User: The target is a glycolate utilization protein, or possibly one domain of it, and the binder is an antibody Fv.

Target sequence: MITARTAQHVLAVAADRAATVGVPVNIAVLDAGAHLKAFIRMDGAVLGSIDVAMRKARTAVLFETTSEAVWDYCKPGAPAHALELTNGGLAPFAGGIPLKGPNGETLGAVGISGGTVSQDLEIAQAAVEAFDP

Starting design: VH: EVQLQESGPSLVKPSQTLSLTCSVTGDSIRRDNWSWIRKFPGNKLEYMGYILILGDTLYHPSLKSRISITRDTSKNQYYLQLNSVTTEDTATYYCASNVIGVWGAGTTVTVSS VL: DIVLTQSPATLSVTPGDSVSLSCRASQSVSERLHWYQQKSHESPRLLIKYVSFRMSGIPSRFSGSGSGTDFTLSINSVETEDFGMYFCQQDWSGIPTFGGGTKLEIK

In silico complex, binder last:
């Protein structure tokens, strides 16, 4: 189970990387049940990406993979085109990454939104690399 | 770290079935989308298809009638079957992770009499 | 299918030169445009995802830019290890497709 202290550490690393990238973001950490564990909105982050950050993390928890990988189901021509309309709305683009335990189990996820999907991915990857279960 | 390795025959006769195995280490194949890609003589790359997180597949339309991609999550392997091969199927075959972007070393398959 | 057209087909340079490789899509691929490098006798290596996200271990002299249908891979100060083939790839719609490649070779 992700602790509040571990979630705060993930937020701090993400915020530091976002500062280096030069983009203010919303950062969400969800637990294994997809419940919000911790959140920060950096000063200047776009309000519309509050929900997007949480949905990126939720997408990653629910499908036990990166939010971007879910697009391979959703895209035109794919087996479950429009899957993103389910689950109250998914965010099948980069910025959501599972936080994994020692056996590869999904303990939660981080979600980043406020920059380009490339910037969000960079920030999310840095946060995940700091996660030590 | 994730590593992929292709295995299978290097020579297949026309009209037979080409069968290849991809062995994955360092991650579970349940957690990414996994693909087969081939490179023809002349450096043209063709994405053959992939198997998705929940086991569904998507195939190149020109191959759909003769391709099958399957997996065995207990062995952490996934497989390519290509039926009714011709000399035009001579290529280097790669397995690859879609998200991580790691490819196997590739295996060259020649289709000839 | 989405066709990716890469230009030039061959780019001859001296180490130290800075270069740009072009990839044009037949329709918008949003940000789902990726770049691969393939050196002789090696498998392709993913350099850049989502237009501009540089993969771990890829030198900072590689950068990507563009949007919609028009994308560029830039290499600032080419090194001898950079010679080889470069492919763009999209996974926005349908089966993913690759461009025809650009060969980066020593002048």
């Amino acid at each position: 189970m992700i602790t509040a202290r571990t979630a705060q550490h993930v937020l701090a690393v993400a915020a530091d990387r976002a500062a280096t990238v030069g983009v203010p973001v919303n950062i969400a950490v969800l637990d294994a049940g997809a419940h919000l564990k911790a959140f920060i909105r950096m000063d200047g982050a776009v309000l519309g990406s509050i929900d997007v950050a949480m949905r990126k993390a939720r997408t990653a928890v629910l499908f036990e993979t990166t939010s971007e990988a879910v697009w391979d189901y959703c895209k035109p021509g794919a087996p479950a085109h429009a899957l993103e309309l389910t689950n109250g709305g998914l965010a099948p683009f980069a910025g959501g990454i599972p936080l994994k335990g020692p056996n590869g189990e999904t303990l939660g996820a981080v979600g980043i939104s406020g920059g380009t999907v490339s910037q969000d991915l960079e920030i999310a990857q840095a946060a995940v690399e700091a996660f030590d279960p | 770290e994730v590593q992929l390795q292709e295995s299978g025959p290097s020579l297949v006769k026309p009209s037979q079935t080409l069968s290849l195995t991809c062995s994955v280490t360092g991650d579970s194949i349940r957690r990414d989308n996994w693909s087969w890609i081939r490179k023809f003589p002349g450096n043209k790359l063709e994405y053959m298809g992939y198997i998705l997180i929940l086991g569904d597949t998507l195939y190149h339309p020109s191959l759909k009638s003769r391709i099958s991609i399957t997996r065995d999550t207990s062995k952490n392997q996934y497989y390519l079957q290509l039926n009714s091969v011709t000399t035009e199927d001579t290529a280097t075959y790669y397995c690859a992770s879609n998200v991580i972007g790691v490819w196997g070393a590739g295996t060259t398959v020649t289709v000839s009499s | 299918d989405i066709v990716l057209t890469q230009s030039p087909a061959t780019l001859s340079v001296t180490p130290g030169d800075s270069v740009s490789l072009s990839c044009r899509a037949s329709q918008s691929v949003s940000e789902r445009l990726h770049w691969y490098q393939q050196k002789s006798h090696e498998s392709p290596r993913l350099l850049i995802k989502y237009v501009s996200f540089r993969m771990s271990g890829i030198p900072s002299r590689f950068s990507g830019s563009g949007s919609g249908t028009d994308f560029t891979l830039s290499i600032n100060s080419v090194e001898t290890e950079d010679f080889g083939m470069y492919f763009c790839q999209q996974d926005w719609s349908g089966i993913p497709t690759f461009g025809g490649g650009t060969k980066l070779e020593i002048k």

What does the site look like?

Advisor: One stretch, from Phe63 to Pro79, mixes helix and loop and displays Glu68, Trp71, Asp72, Tyr73 and Lys75. Another helix presents Val117, Ser118, Leu121 and Glu122, and a strand contributes Lys100. Target residues carry no prefix, while H: and L: mark the binder's heavy and light chains, each numbered sequentially. All structures and binding effects here come from computer models, not measurements.

User: Is H:L54R/H:L58S/L:F53H predicted to be an improvement or a regression over the starting design?

Advisor: Neither; it performs on par. L:His53 keeps the phenylalanine's contacts with Ser118, Leu121 and Glu122 and adds a hydrogen bond to Gln125, so another flat ring seems to fit. H:Arg54 meets Tyr73 as leucine does, and position H:58 stays peripheral. The starting design remains the current lead.

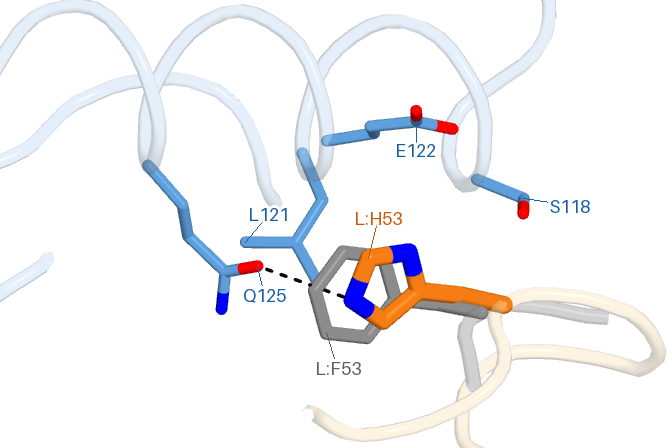
L:F53H beside Ser118, Leu121, Glu122 and Gln125, with the old side chain gray, the new one orange and target residues blue. These views use one predicted model apiece and draw its polar contacts as dashes; some don't hold up in repeat predictions, and the text doesn't count them.

User: With H:I53W/H:L54F, would the binder be expected to hold the target more firmly?

Advisor: No, about as firmly as before. H:Trp53 leaves Thr65 for a greasier patch formed by Phe63, Ala69, Val70 and Tyr73, while H:Phe54 stays against Tyr73. However, H:Arg31 loses its grip on Thr65 and Gly104, which may cancel any gain.

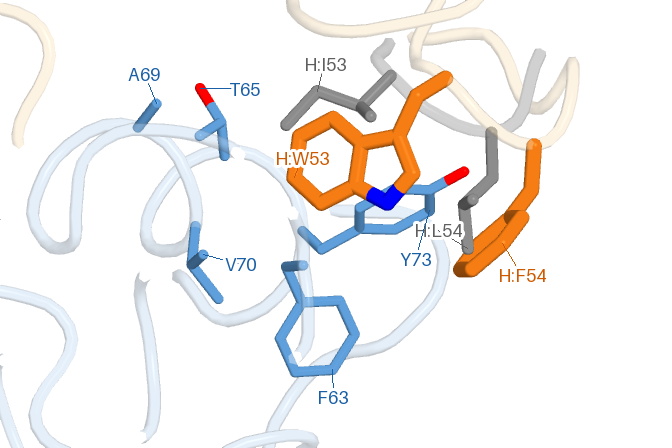
H:I53W/H:L54F with Phe63, Thr65, Ala69, Val70 and Tyr73.

User: Tell me plainly whether L:S93A helps or harms predicted binding.

Advisor: Neither, really. In CDR-L3, serine only grazes Lys75 and Pro76. Alanine settles against Pro76, a reasonable nonpolar pairing but apparently too small to matter.

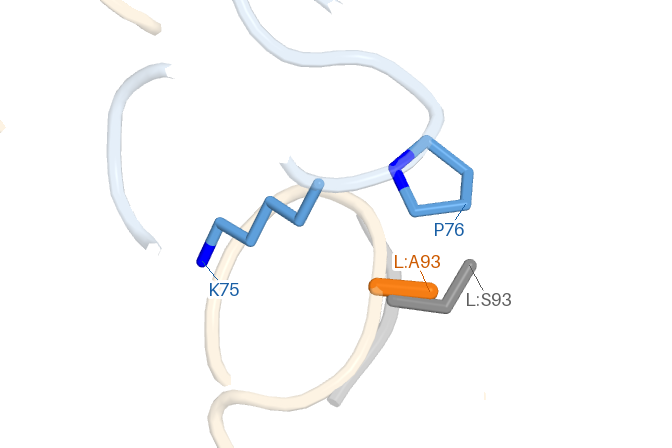
L:S93A next to Lys75 and Pro76.

User: Is L:S30E a predicted step up or down from the current lead?

Advisor: It comes out level. Neither serine nor glutamate at this CDR-L1 position makes lasting contact with the target, so the new charge has no evident partner.

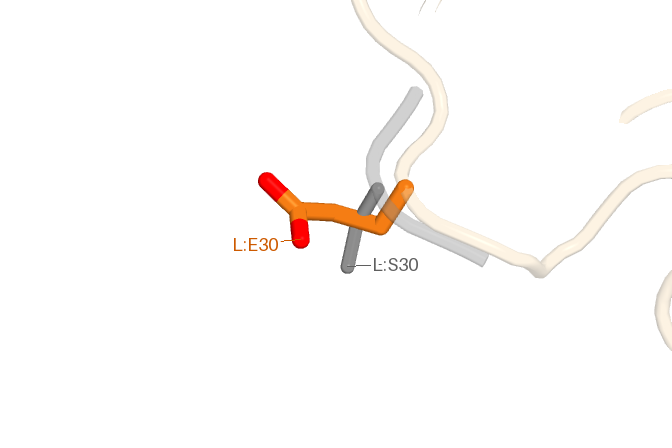
L:S30E, with no target residue close enough to draw.

User: Would H:R31L tighten the modelled grip?

Advisor: No, it stays much the same. In CDR-H1, leucine gives up the arginine's contacts with Gly104 but removes a positive charge near Lys100, and these effects may offset each other. The hydrogen bond to Thr65 survives, since it uses the binder's backbone.

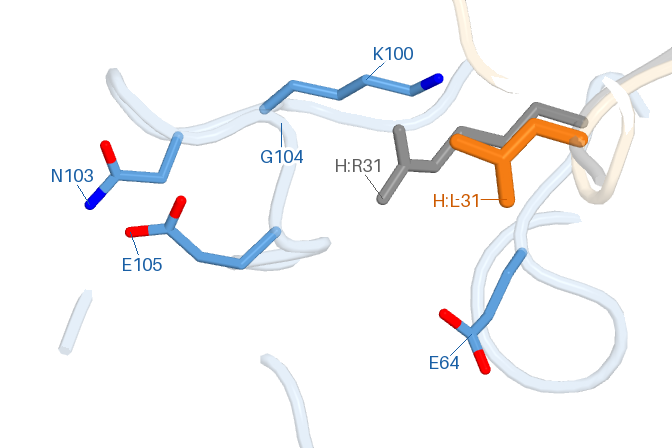
H:R31L with Glu64, Lys100, Gly104 and Glu105.

User: Does L:S93K help or harm in the predictions?

Advisor: Neither. Lysine rests against Pro76 as alanine does, and its charge finds no partner.

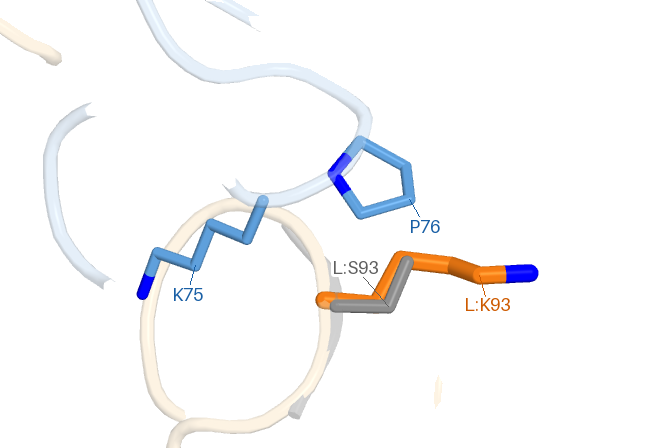
L:S93K near Lys75 and Pro76.

User: Is H:N98S/L:S93Y a computed improvement or a regression?

Advisor: It is on par. Shortening H:Asn98 in CDR-H3 removes its hydrogen bond to Asp72, though H:Tyr50 shifts its own bond from that residue's backbone to its side chain, perhaps compensating. L:Tyr93 also leans on Pro76, so this position appears to accept very different side chains.

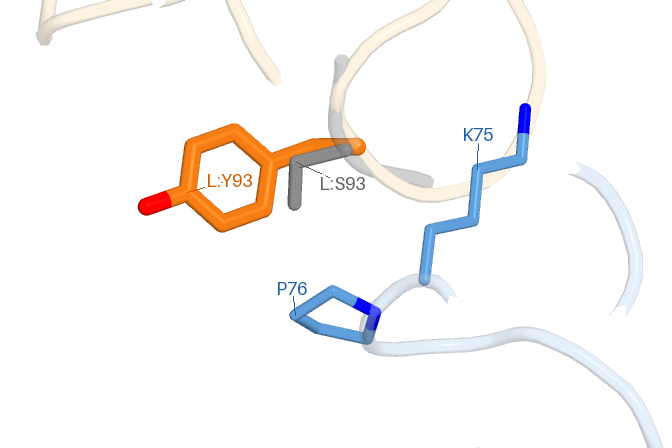
L:S93Y alongside Lys75 and Pro76.

User: Would the binder be expected to hold on more firmly with H:T57L?

Advisor: No, about as firmly. Both side chains only skim Pro79 from CDR-H2. Elsewhere, L:Tyr50 loses its hydrogen bond to Glu68 without a noticeable predicted cost.

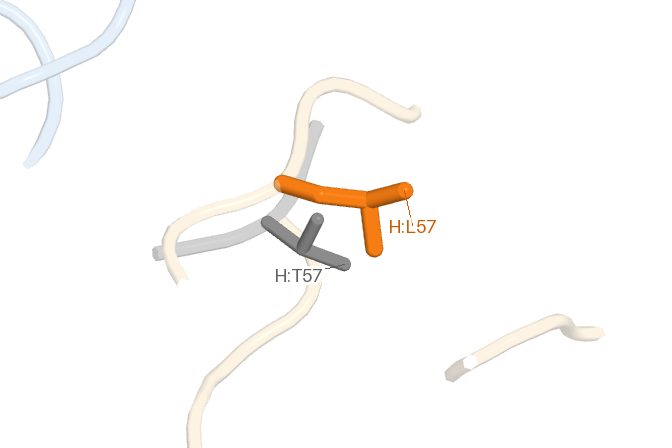
H:T57L, with no target residue within drawing range.

User: Plainly, does H:I100S/L:P96A help or harm predicted binding?

Advisor: It helps, and this mutant becomes the current lead. Neither new residue touches the target steadily, and L:Pro96 only brushes Kys75's position at the edge of the site. Elsewhere, H:Ile53 gains contact with Tyr73 and H:Tyr50 loses its bond to the Asp72 backbone, but the first mutant shows those same shifts without benefit. Smaller residues might let the CDR3 loops settle differently, though the contacts do not explain the gain or single out either mutation.

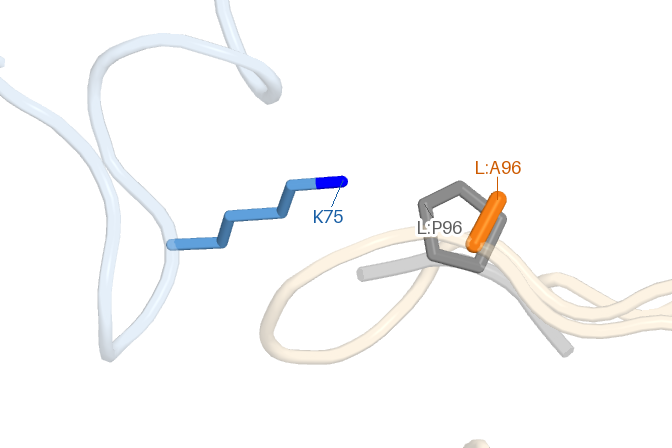
L:P96A with Lys75.

User: Is L:S52A predicted to improve on that new lead or fall behind it?

Advisor: It improves on it and is carried forward. In CDR-L2, alanine gives up the serine's hydrogen bond to Ser118, and the backbone of L:Phe53 loses its bond there too. Those bonds may be worth little more than the bonds to water they replace, but the contacts alone do not account for the improvement.

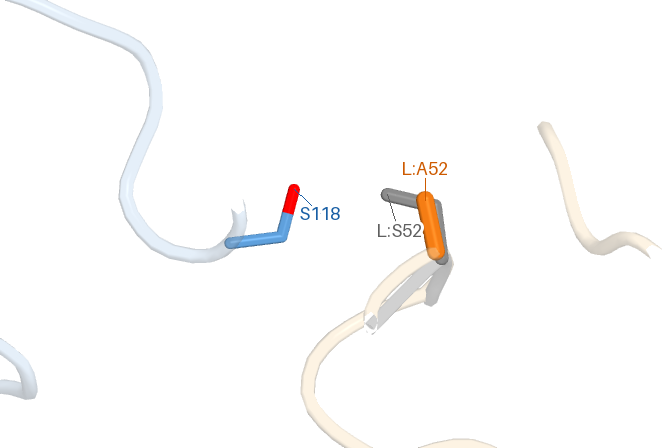
L:S52A beside Ser118.

User: On this background, would L:S30E give a firmer predicted hold?

Advisor: No, about the same again. The position still makes no lasting contact. L:Asp91 no longer sits close to the like-charged Asp72, but that brings no clear benefit.

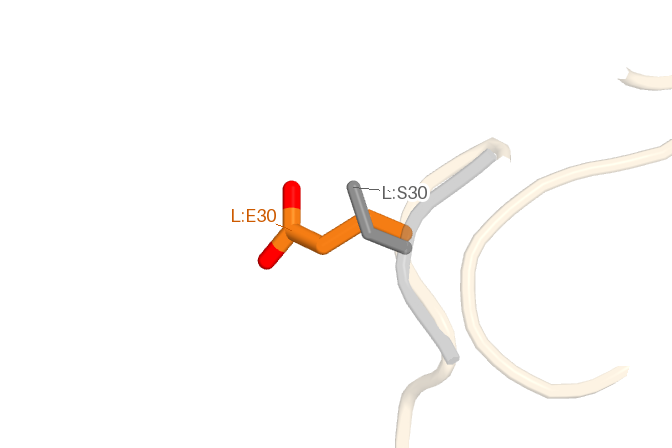
L:S30E, again with no target residue near enough to show.

User: Tell me whether H:R30T/L:R32N/L:S93A helps or harms modelled binding.

Advisor: It helps, and all three mutations join the current lead. L:Arg32 lies against Trp71 and bonds to the Glu68 backbone, whereas asparagine only grazes Trp71. Position H:30 stays out of contact, but its neighbor H:Arg31 gains a salt bridge to Glu64. L:Asp91 also gains a backbone hydrogen bond to Lys75 and avoids Asp72.

These rearrangements plausibly contribute, although no mutation can take sole credit. L:Ala93 only brushes Lys75 here, and it is neutral when tested alone on the starting design.

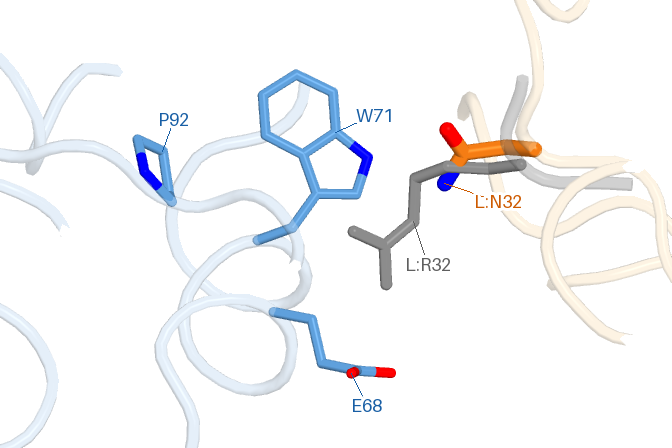
L:R32N with Glu68, Trp71 and Pro92.

User: Is H:R31F/H:L52H/H:L54Y a predicted improvement or a regression?

Advisor: A regression, so the current lead stands. H:Phe31 lies against Lys100 but cannot form the Glu64 salt bridge. H:His52 keeps Tyr73 while losing the leucine's contacts with Asp72 and Pro79, and H:Tyr54 moves from Tyr73 to Phe63. H:Ile53 also lets go of both those rings. The likely cost is a looser CDR-H2 fit around Tyr73 plus the missing salt bridge, in unknown proportions.

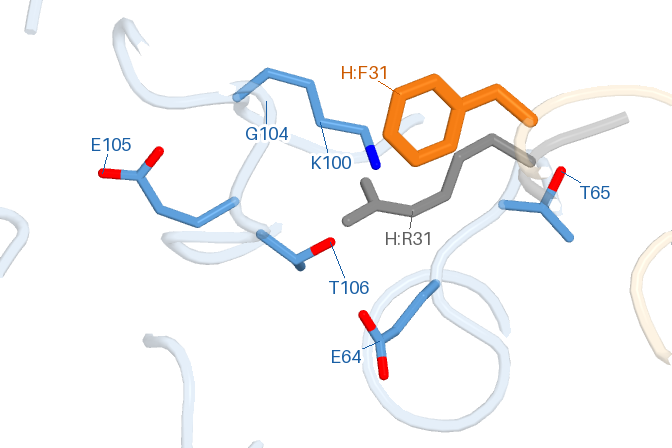
H:R31F with Glu64, Thr65, Lys100 and Gly104.

User: With L:F53Q, would the binder be expected to hold on more firmly?

Advisor: No, far less firmly. Glutamine still reaches Ser118 and Glu122 but loses Leu121, and L:Asp91 loses its backbone bond to Lys75. Since this is the only mutation, the phenylalanine looks important. Histidine keeps the Leu121 contact in an earlier, neutral mutant, suggesting that a flat ring covers this part of the helix better than a flexible polar chain.

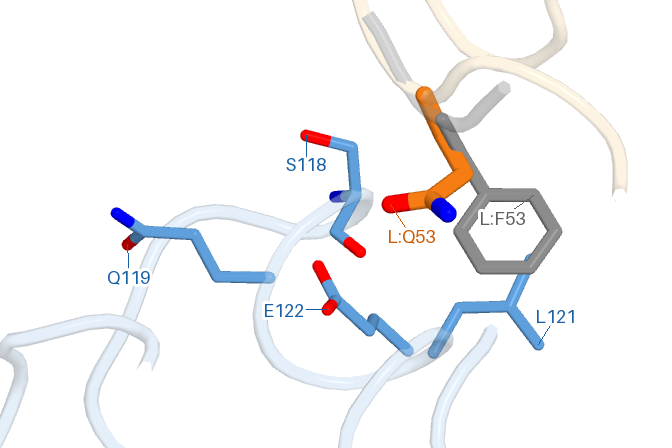
L:F53Q against Ser118, Gln119, Leu121 and Glu122.

User: Does H:D32V/L:Y50R help or harm predicted binding?

Advisor: It harms it greatly. L:Tyr50 in CDR-L2 hydrogen-bonds to Glu68 and nestles among Glu68, Ala94, Val117 and Leu121. Arginine keeps only Val117 and forms no salt bridge with Glu68, despite the opposite charges. Position H:32 just skims Thr65 either way, so losing the tyrosine from this largely nonpolar patch is the likelier cause, though the mutations are not separated.

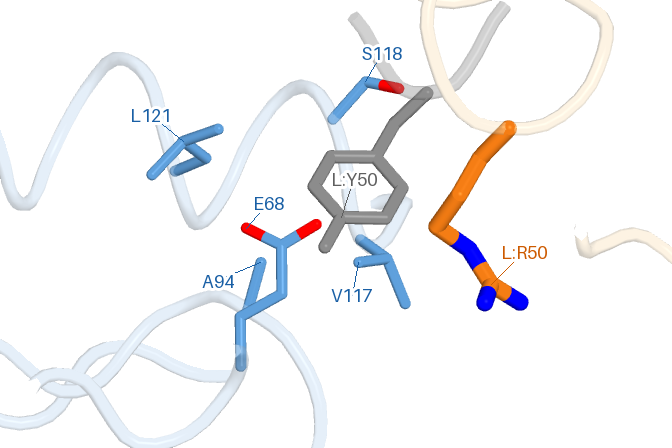
L:Y50R with Glu68, Ala94, Val117, Ser118 and Leu121.

User: How does H:Y50R/H:D56E/L:Y50W compare with the current lead in the predictions?

Advisor: It is on par and is not carried forward. L:Trp50 preserves the Glu68 hydrogen bond and most of the tyrosine's packing, trading Leu121 for Ser118, while L:Lys49 takes up contact with Leu121. H:Arg50 adds a salt bridge to Asp72 but sits near the positive Lys75, a possible trade-off. H:Glu56 meets Tyr73 and Pro79 just as aspartate does.

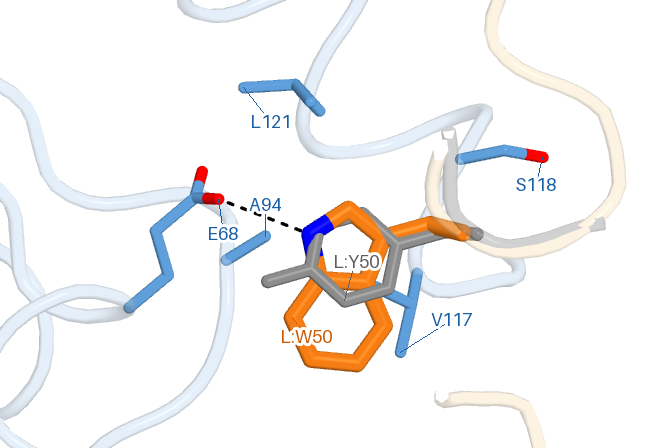
L:Y50W among Glu68, Ala94, Val117, Ser118 and Leu121.

User: Would H:L52I/L:Y50M give a firmer modelled hold?

Advisor: No, a weaker one. H:Ile52 retains the leucine's contacts with Asp72, Tyr73 and Pro79. L:Met50 still touches Glu68 and Val117, but loses Ala94, Leu121 and the Glu68 hydrogen bond, and L:Asp91 loses its backbone bond to Trp71. The methionine is the stronger suspect. Since H:T57L sheds the same Glu68 bond harmlessly, the ring's coverage may matter more than that bond.

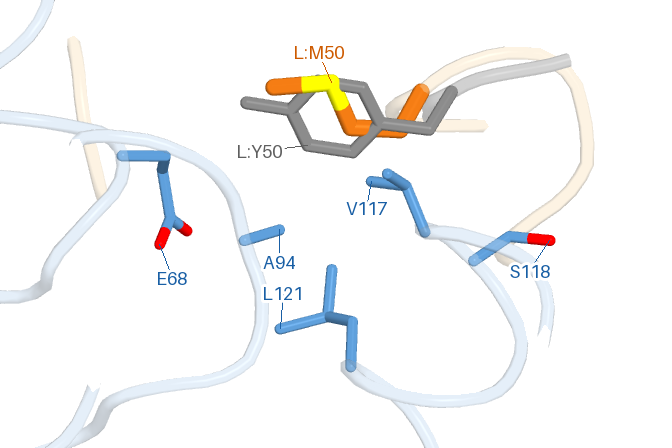
L:Y50M near Glu68, Ala94, Val117, Ser118 and Leu121.

User: Which design comes out best overall?

Advisor: The current lead, carrying H:R30T/H:I100S/L:R32N/L:S52A/L:S93A/L:P96A. It is predicted to bind far better than the starting design, and its interface is modelled with confidence.

Final design: VH: EVQLQESGPSLVKPSQTLSLTCSVTGDSITRDNWSWIRKFPGNKLEYMGYILILGDTLYHPSLKSRISITRDTSKNQYYLQLNSVTTEDTATYYCASNVSGVWGAGTTVTVSS VL: DIVLTQSPATLSVTPGDSVSLSCRASQSVSENLHWYQQKSHESPRLLIKYVAFRMSGIPSRFSGSGSGTDFTLSINSVETEDFGMYFCQQDWAGIATFGGGTKLEIK

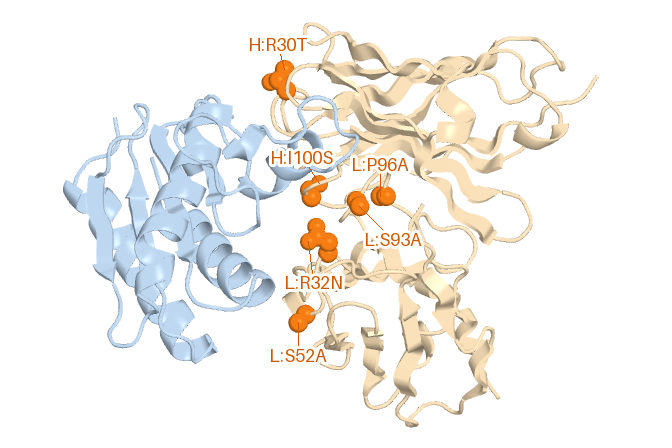
The whole final complex, with the target pale blue, the binder pale orange and side chains that differ from the start as orange spheres.

User: What does this target want from a binder?

Advisor: The predictions most clearly favor aromatic rings in CDR-L2. Position L:53 suits a ring over Leu121, and L:50 suits tyrosine, or possibly tryptophan, reaching across Glu68, Ala94 and Val117. Nearby, L:Lys49 pairs with Glu68.

On the heavy chain, the favored design surrounds Tyr73 with nonpolar side chains at H:52 and H:53, backed by H:Leu54 and an acid at H:56. H:Asn33 hydrogen-bonds to Asp72, while H:Arg31 and H:Asp27 pair with Glu64 and Lys100. CDR-L3 holds Trp71 and Lys75 largely through its backbone, with L:Trp92 resting on Trp71.

The predicted gains all come with smaller side chains at the edge of the interface or outside it, though only L:S52A is shown to help alone. Added bulk or charge at L:30, L:93 or H:57 brings no predicted benefit. Above all, the predictions argue against replacing the CDR-L2 rings with flexible chains, and against disturbing the fit around Tyr73 together with the Glu64 salt bridge.